Student: The target is an RCK N-terminal domain-containing protein from Burkholderiales, and the binder is a nanobody.

Target sequence: MSQKLARIGEKKKRDEAPPPPAPILIAGSGRYGQVVGRMLRANGLEATLLDQDAEAIEGLRRFGWTVHYGDATRLDLLKTAGAAKALILVIAVDDIGQSVDIAELAREHFPQLTVVARARNVQHYYQLHALGVRHIERETFESALMSARSVLELTGIEPHAARRQAMRFRRHNIEVLEQMVPLQGDENALVAAAKLGRQQFEQQMAAERDAEESHRRARHAGWDKQDAERSS

Starting nanobody: QVQLQESGGGLVQAGGSLRLSCAASGSTSEIINMGWYRQAPGKQRELLASILAGGRINYADSVKDRFTISRDNAKNTVYLQINSLKPEDTAVYYCNSMVLLRGGYVLEYWGQGTQVTVSS

Backbone model:
């Protein structure tokens, strides 16, 4: 409930005005969905959560979430939860089959929704992509990327540079996934495309390291770079 | 408060084109979505196209090849270019906006509509 409507509603809450609809609907209120919801709320966006777990629902209500109990793969529940009036649907359920079913319902019945989805793996990514979903985050990939970023920092890569390298790796990986979309069903072509993409990125990163090394030597002219005959 | 003013409707022959405009005024900085709907007599209002503040555009399948939504942020105006018009496109066309409220919810605003009539 917004502050403006809540102020009117505080005087008129006894007049039983309903809260306005939330712009975001989150299917699945496990750990993934709650992190999404909490970050959105911290930034002034409310979300309605859907979950089949009655205990999770009760806890979320006590924390002030708007929650609808039920199976998000059912059209009538999506309608009751406000899907016709929402702008963005976040698909955060654990089950791949349910995730795909929800995405299909959104595409067929709620053309105003923009779908954002977790993907459990690359195959799940392609299933969602085939349904028109374009904002797909592979949870294992994103976590692994953060671990790699930590290793880069611990081994001496400057933190801003480590972040830039992680973002570049991420962007390239997504570009390769997009190139592989039309190849679904051809395993040999998929392997070849993935291999080529990996090789191209490794070449690109090597060239950028060489350029960075040259810049550091030219700029610093310091003694700890006098051993620059080490790797590059 | 947001007010929406549609314009650009009218009578057009089949195969023709129209450009609808929707100017938003008032508290426009919190608009997070604008869209176009239509309602033919005896039918439910249907979404045609929408655009999020972040730029993502959605189209209904029935019109995706003939209609184009665009936005002029400086004027707080969205446009709907409607091409290759058919008699079944005859309807009242409505502009819609969703405005983010303090507290994270949205409020929906509608224009009064503009009539599009496509003659055979």
């Amino acid at each position: 409930m917004s502050q403006k409507l809540a102020r009117i509603g505080e005087k008129k809450k006894r007049d039983e005005a309903p809260p306005p609809p939330a712009p975001i609907l989150i299917a699945g209120s496990g750990r993934y969905g709650q992190v999404v919801g909490r970050m959105l709320r911290a930034n002034g966006l409310e979300a309605t959560l859907l979950d089949q777990d009655a205990e999770a629902i009760e806890g979320l209500r006590r924390f002030g979430w708007t929650v609808h109990y039920g199976d998000a793969t059912r059209l009538d529940l999506l309608k009751t939860a406000g899907a016709a009036k929402a702008l963005i649907l976040v698909i955060a359920v654990d089950d791949i089959g349910q995730s795909v079913d929800i995405a299909e319902l959104a595409r067929e019945h709620f053309p105003q929704l923009t779908v954002v989805a977790r993907a459990r793996n690359v195959q799940h990514y392609y299933q969602l992509h085939a349904l028109g979903v374009r904002h797909i985050e592979r949870e294992t990939f994103e976590s692994a990327l953060m671990s790699a970023r930590s290793v880069l920092e611990l081994t001496g890569i400057e933190p801003h540079a480590a972040r830039r390298q992680a973002m570049r790796f991420r962007r390239h990986n997504i570009e390769v996934l997009e190139q592989m979309v039309p190849l679904q069903g051809d395993e040999n072509a998929l392997v070849a495309a993935a291999k080529l993409g990996r090789q191209q990125f490794e070449q690109q990163m090597a060239a950028e390291r060489d350029a960075e090394e040259s810049h550091r030597r030219a700029r610093h002219a310091g003694w700890d770079k006098q051993d620059a005959e080490r790797s590059s | 408060q947001v007010q929406l003013q549609e314009s650009g409707g009218g009578l057009v022959q089949a195969g023709g084109s129209l450009r609808l405009s929707c100017a938003a005024s008032g508290s426009t900085s919190e608009i997070i979505n604008m869209g176009w709907y239509r309602q033919a007599p005896g039918k439910q209002r249907e979404l045609l196209a929408s655009i999020l503040a972040g730029g993502r555009i959605n189209y209904a399948d029935s019109v995706k090849d003939r209609f184009t939504i665009s936005r002029d942020n400086a004027k707080n105006t969205v446009y709907l270019q409607i091409n290759s018009l058919k008699p079944e496109d005859t309807a009242v066309y409505y502009c819609n906006s969703m405005v983010l409220l303090r507290g994270g919810y949205v409020l929906e605003y509608w224009g009064q509509g503009t009539q599009v009539t496509v003659s055979s």

How does this design sit on the target?

Tutor: Every structure and outcome here is computed from predictions of the interface, not measured. Numbering runs sequentially along each chain, without an antibody scheme.

The binder's I32 and N33 in CDR1, L52 in CDR2 and M98 in CDR3 gather around target L87. Framework L47 lies against target P111 and Q112, while in CDR2, R56 rests on target T114 and N58 hydrogen-bonds to it.

In CDR3, M98 also touches target K85, E108 forms a salt bridge with that lysine, and L100 meets target L45. G104 and V106 make backbone hydrogen bonds with target E46 and P21, respectively. Between them, Y105 lies against target P20, A22 and E46 and hydrogen-bonds to T66. Each mutant is compared with the template, the best design so far, beginning with this one.

Student: Does N33G+R56I bind better or worse than the template?

Tutor: Worse; predicted binding drops. In the template, N33 touches target L87 and R56 touches target T114. The mutant has no reliable pose, so its contacts are unknown, and this pair alone cannot show which mutation is responsible.

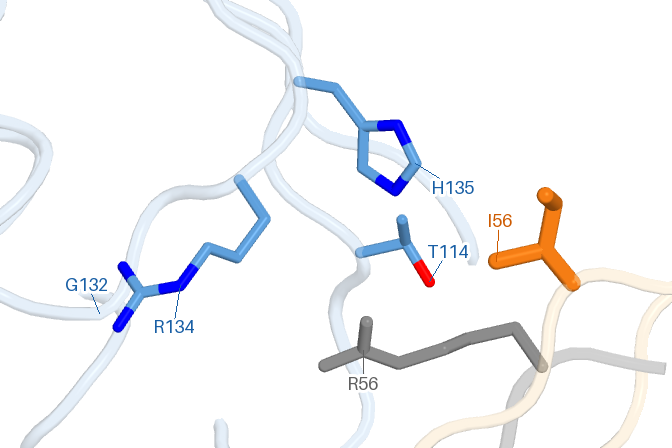
R56I near target T114, R134 and H135, with the old side chain gray, the new one orange and target residues blue. Dashes in these pictures mark polar contacts in a single prediction; the text follows the consensus of the predictions, so the two can differ.

Student: Tell me if R102A compromises binding.

Tutor: Yes, predicted binding is compromised. R102 in CDR3 has no steady target contact, yet with alanine there the binder cannot be placed confidently. The contacts don't explain this loss.

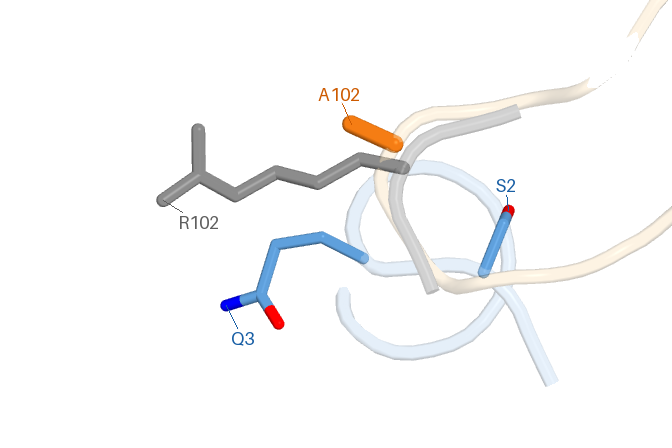
R102A laid onto the template's pose, with target S2 and Q3.

Student: Which direction does binding move with G104R?

Tutor: Downward, in the prediction. G104 pairs its backbone with target E46, and the arginine mutant finds no dependable pose. Glycine allows backbone shapes that other residues resist, and this stretch of CDR3 may need one.

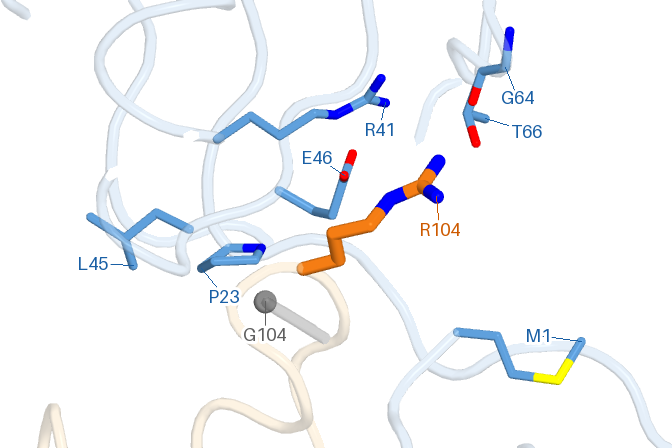
G104R laid onto the template's pose, near target L45, E46 and T66.

Student: How does L52W+Y105R fare against the template?

Tutor: It is predicted to fare worse. L52 lies on target L87, and Y105 spans target P20, A22 and E46, but the mutant's placement is uncertain. Tryptophan might crowd the first site, or arginine might substitute poorly for the ring; the effects can't be separated.

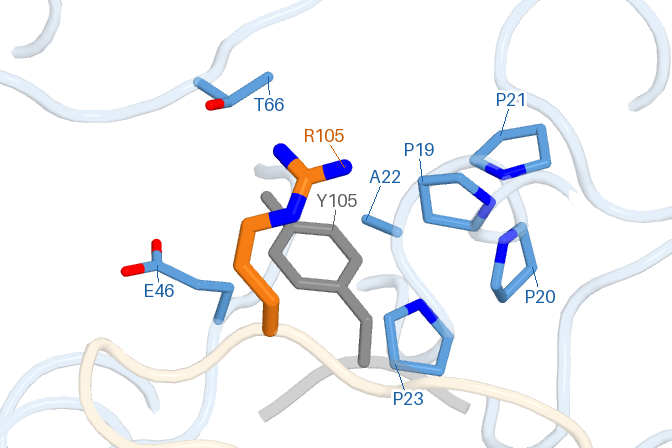
Y105R beside target P20, A22, E46 and T66.

Student: Does N58M+G104Y raise, lower or preserve binding?

Tutor: It lowers predicted binding, and no trustworthy pose emerges. Methionine lacks the amide that N58 bonds to target T114, while tyrosine replaces the flexible glycine paired with target E46. Either could matter.

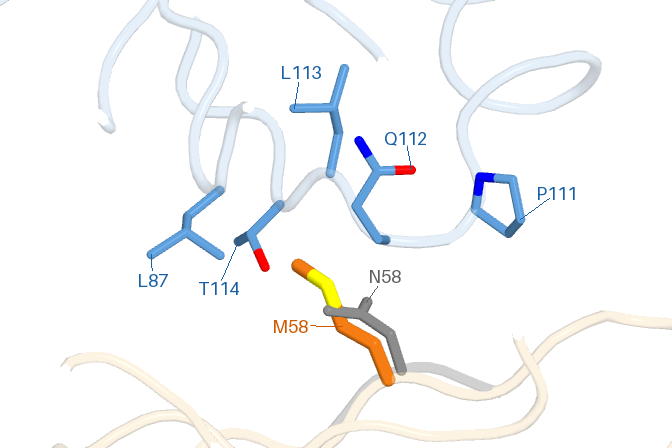
N58M laid onto the template's pose, near target Q112 and T114.

Student: I'm deciding whether to order Y105K+V106H. Is it better or worse?

Tutor: Neither; it is predicted to be about the same, so the template stays. The pose shifts: K105 gives up the tyrosine's contacts and only grazes target P19, and G104 loses its bond to target E46. However, H106 lies along target P20 through P23, more broadly than valine does, and hydrogen-bonds to the P21 backbone. The gains may offset the losses.

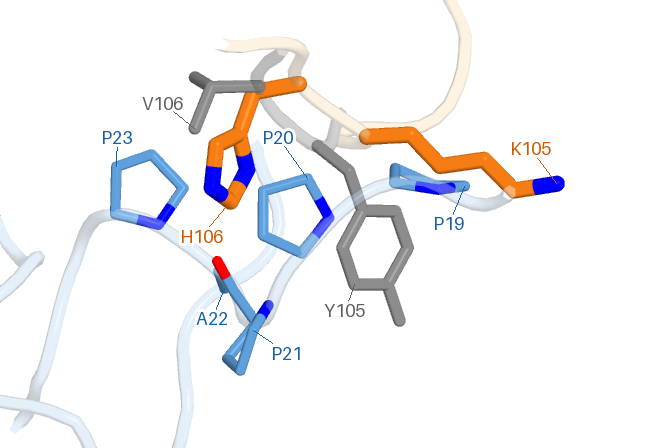
Y105K+V106H along target P19 through P23, with the old binder laid onto the new pose.

Student: Does R56V compromise binding?

Tutor: It doesn't; it greatly strengthens predicted binding, and this mutant becomes the template. Arginine rests on target T114, whereas valine just brushes T114 and H135, so added contact doesn't explain the gain. Perhaps a long, charged side chain is costly to accommodate here, or the branched valine steadies CDR2.

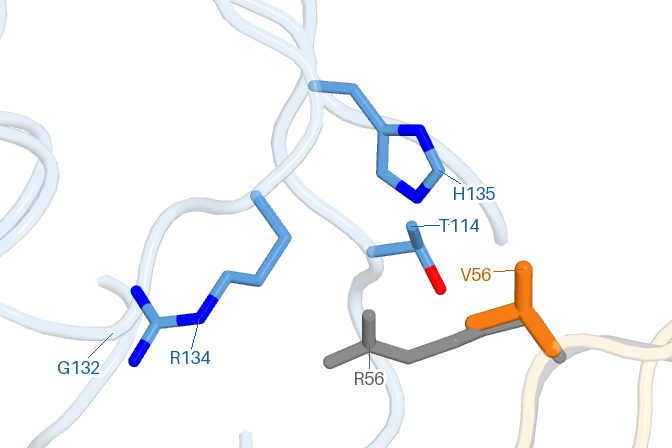
R56V near target T114, R134 and H135.

Student: Which way does binding move with N33G alone?

Tutor: Sharply downward, by prediction. Asparagine sits against target L87, and glycine keeps no steady contact. Removing the side chain probably uncovers part of that leucine and may loosen CDR1. It could also account for the N33G+R56I result.

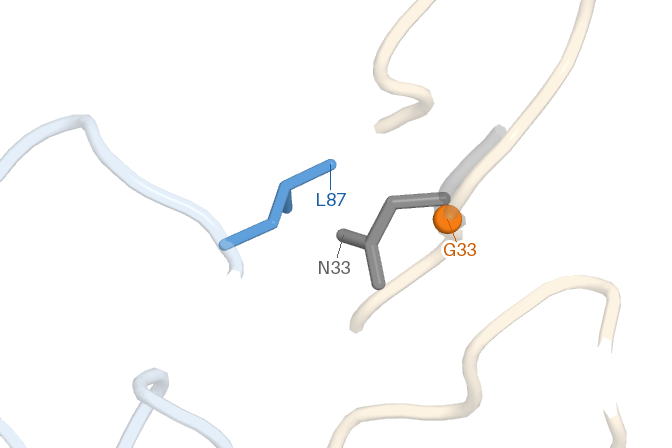
N33G beside target L87.

Student: Briefly, how does E30N+V106L fare?

Tutor: It fares better in the prediction, and both mutations enter the template. Where V106 rests on target P23, the longer leucine reaches A22, P23 and L87. Binder V56 also settles against target T114. Position 30 in CDR1 has no steady contact before or after. The extra nonpolar packing is a plausible cause, but removing the glutamate's charge could contribute too.

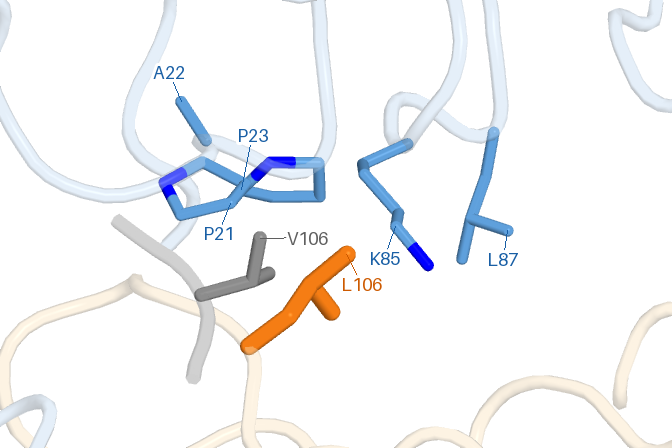
V106L among target A22, P23 and L87.

Student: Indicate whether L52H raises, lowers or preserves binding.

Tutor: It lowers predicted binding greatly. In this template L52 nestles against target L87 and I88, and histidine leaves no convincing pose. A polar ring probably suits those two aliphatic side chains poorly.

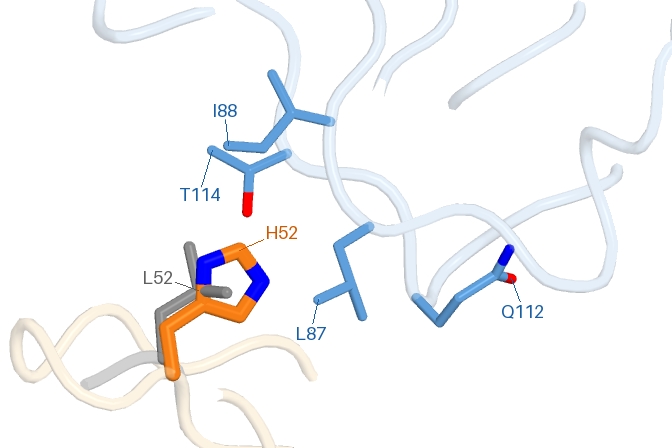
L52H near target L87, I88 and T114.

Student: Would L100F bind better or worse than the template?

Tutor: Far worse, as modelled. Phenylalanine keeps leucine's contact with target L45 and adds P23. But binder G104 loses its backbone bond to target E46, and Y105 comes away from target A22 and E46. The larger ring seems to gain its contact by displacing its CDR3 neighbours.

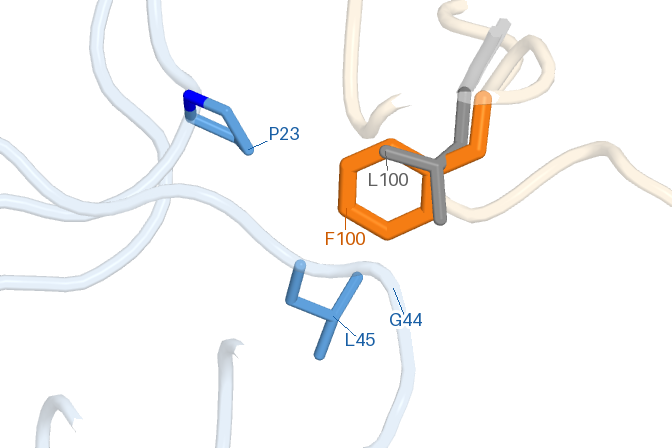
L100F beside target P23, G44 and L45.

Student: Tell me whether G104I compromises binding.

Tutor: Yes, predicted binding is severely compromised. Isoleucine leans on target E46, and the backbone bond passes from position 104 to binder G103. L100 moves from target L45 to P23, while Y105 loses target A22 and E46. Together with G104R, this suggests that the loop needs glycine here to sit as it does.

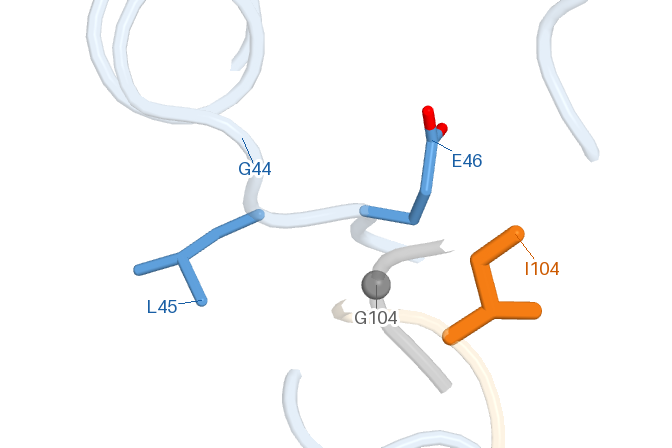
G104I beside target G44, L45 and E46.

Student: Where does binding go with I32L?

Tutor: Upward, in the prediction, and I32L joins the template. Both side chains lie against target L87, so the contacts don't reveal why. Moving the branch one carbon outward may simply give a closer fit.

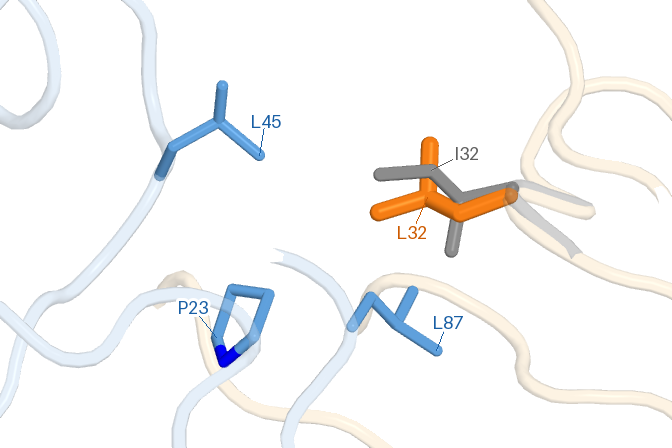
I32L near target P23, L45 and L87, with the old binder laid onto the new pose.

Student: How does M98E compare with that template?

Tutor: It is predicted to fare far worse. Methionine presses against target L87, while glutamate only skims K85 and L87, forming no salt bridge with the lysine. Placing a carboxylate beside leucine probably costs it water without much in return.

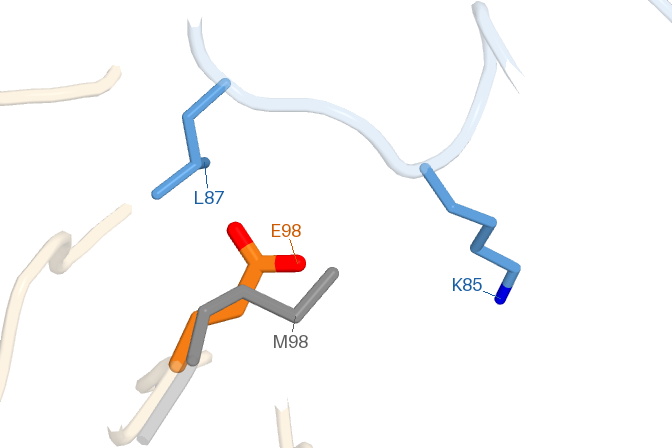
M98E beside target K85 and L87.

Student: Is binding raised, lowered or preserved by N58I?

Tutor: Lowered a great deal, as computed. Here N58 touches target Q112 and hydrogen-bonds both to its backbone and to T114. Isoleucine keeps the touch but cannot make those bonds, which probably explains the drop.

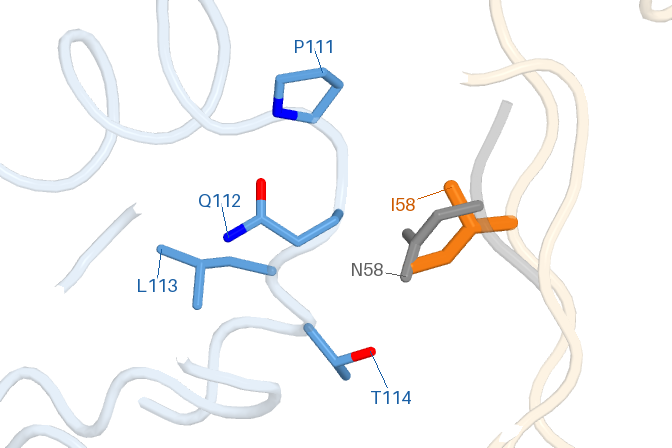
N58I near target Q112 and T114.

Student: Is I57A better or worse?

Tutor: Neither; predicted binding is about the same, and the template keeps I57. Neither side chain at this CDR2 position holds a target contact, which fits the flat result.

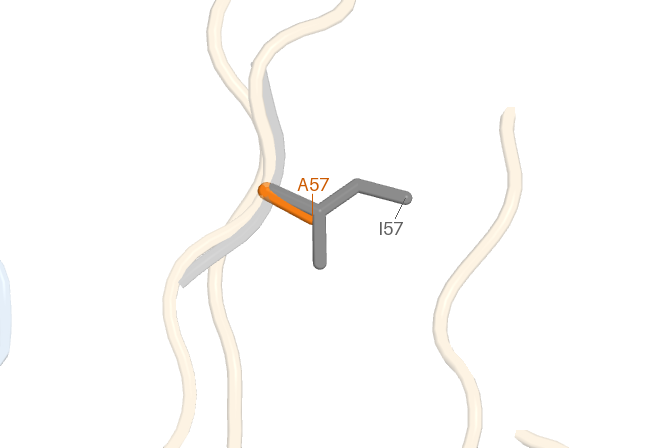
I57A, with no target residue close enough to be drawn.

Student: Which design comes out best overall?

Tutor: The one carrying E30N+I32L+R56V+V106L. It is predicted to bind far better than the start, with a confidently modelled interface.

Its sequence: QVQLQESGGGLVQAGGSLRLSCAASGSTSNILNMGWYRQAPGKQRELLASILAGGVINYADSVKDRFTISRDNAKNTVYLQINSLKPEDTAVYYCNSMVLLRGGYLLEYWGQGTQVTVSS

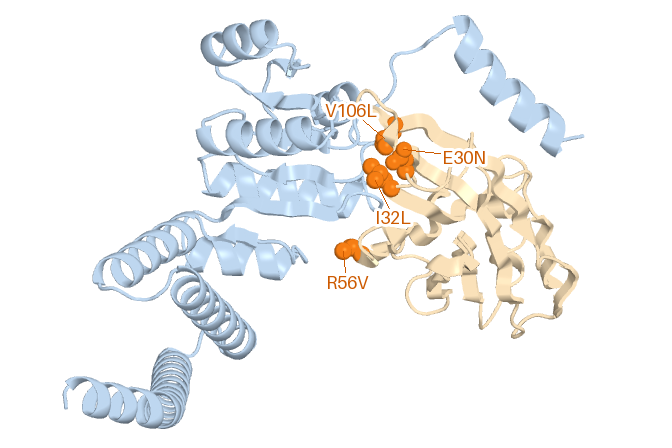
The whole final complex, with the target pale blue, the binder pale orange and the side chains changed by E30N+I32L+R56V+V106L as orange spheres.

Student: What does this target want from a binder?

Tutor: The predictions favor a mostly nonpolar collar around target L87, made of binder L32, L52, M98 and L106 together with the side chain of N33. Alongside it they favor asparagine at binder 58, bonding to target Q112 and T114, and valine over arginine at 56. Binder L47 on target P111 and Q112, and the salt bridge from E108 to target K85, persist but are untested by mutation.

In CDR3, they favor leucine at 100 against target L45 and glycine at 104 for backbone pairing with target E46. Y105 and L106 cover the target's proline-rich stretch from P20 to P23, though a lysine and histidine pair roughly matches the starting residues there. Binder position 57 tolerates alanine.

The changes to avoid, by these predictions, are histidine at 52 or glutamate at 98 in the collar, stripping the side chain from 33, a nonpolar replacement for N58, and added bulk at 100 or 104. They also favor keeping R102, even though it shows no steady contact.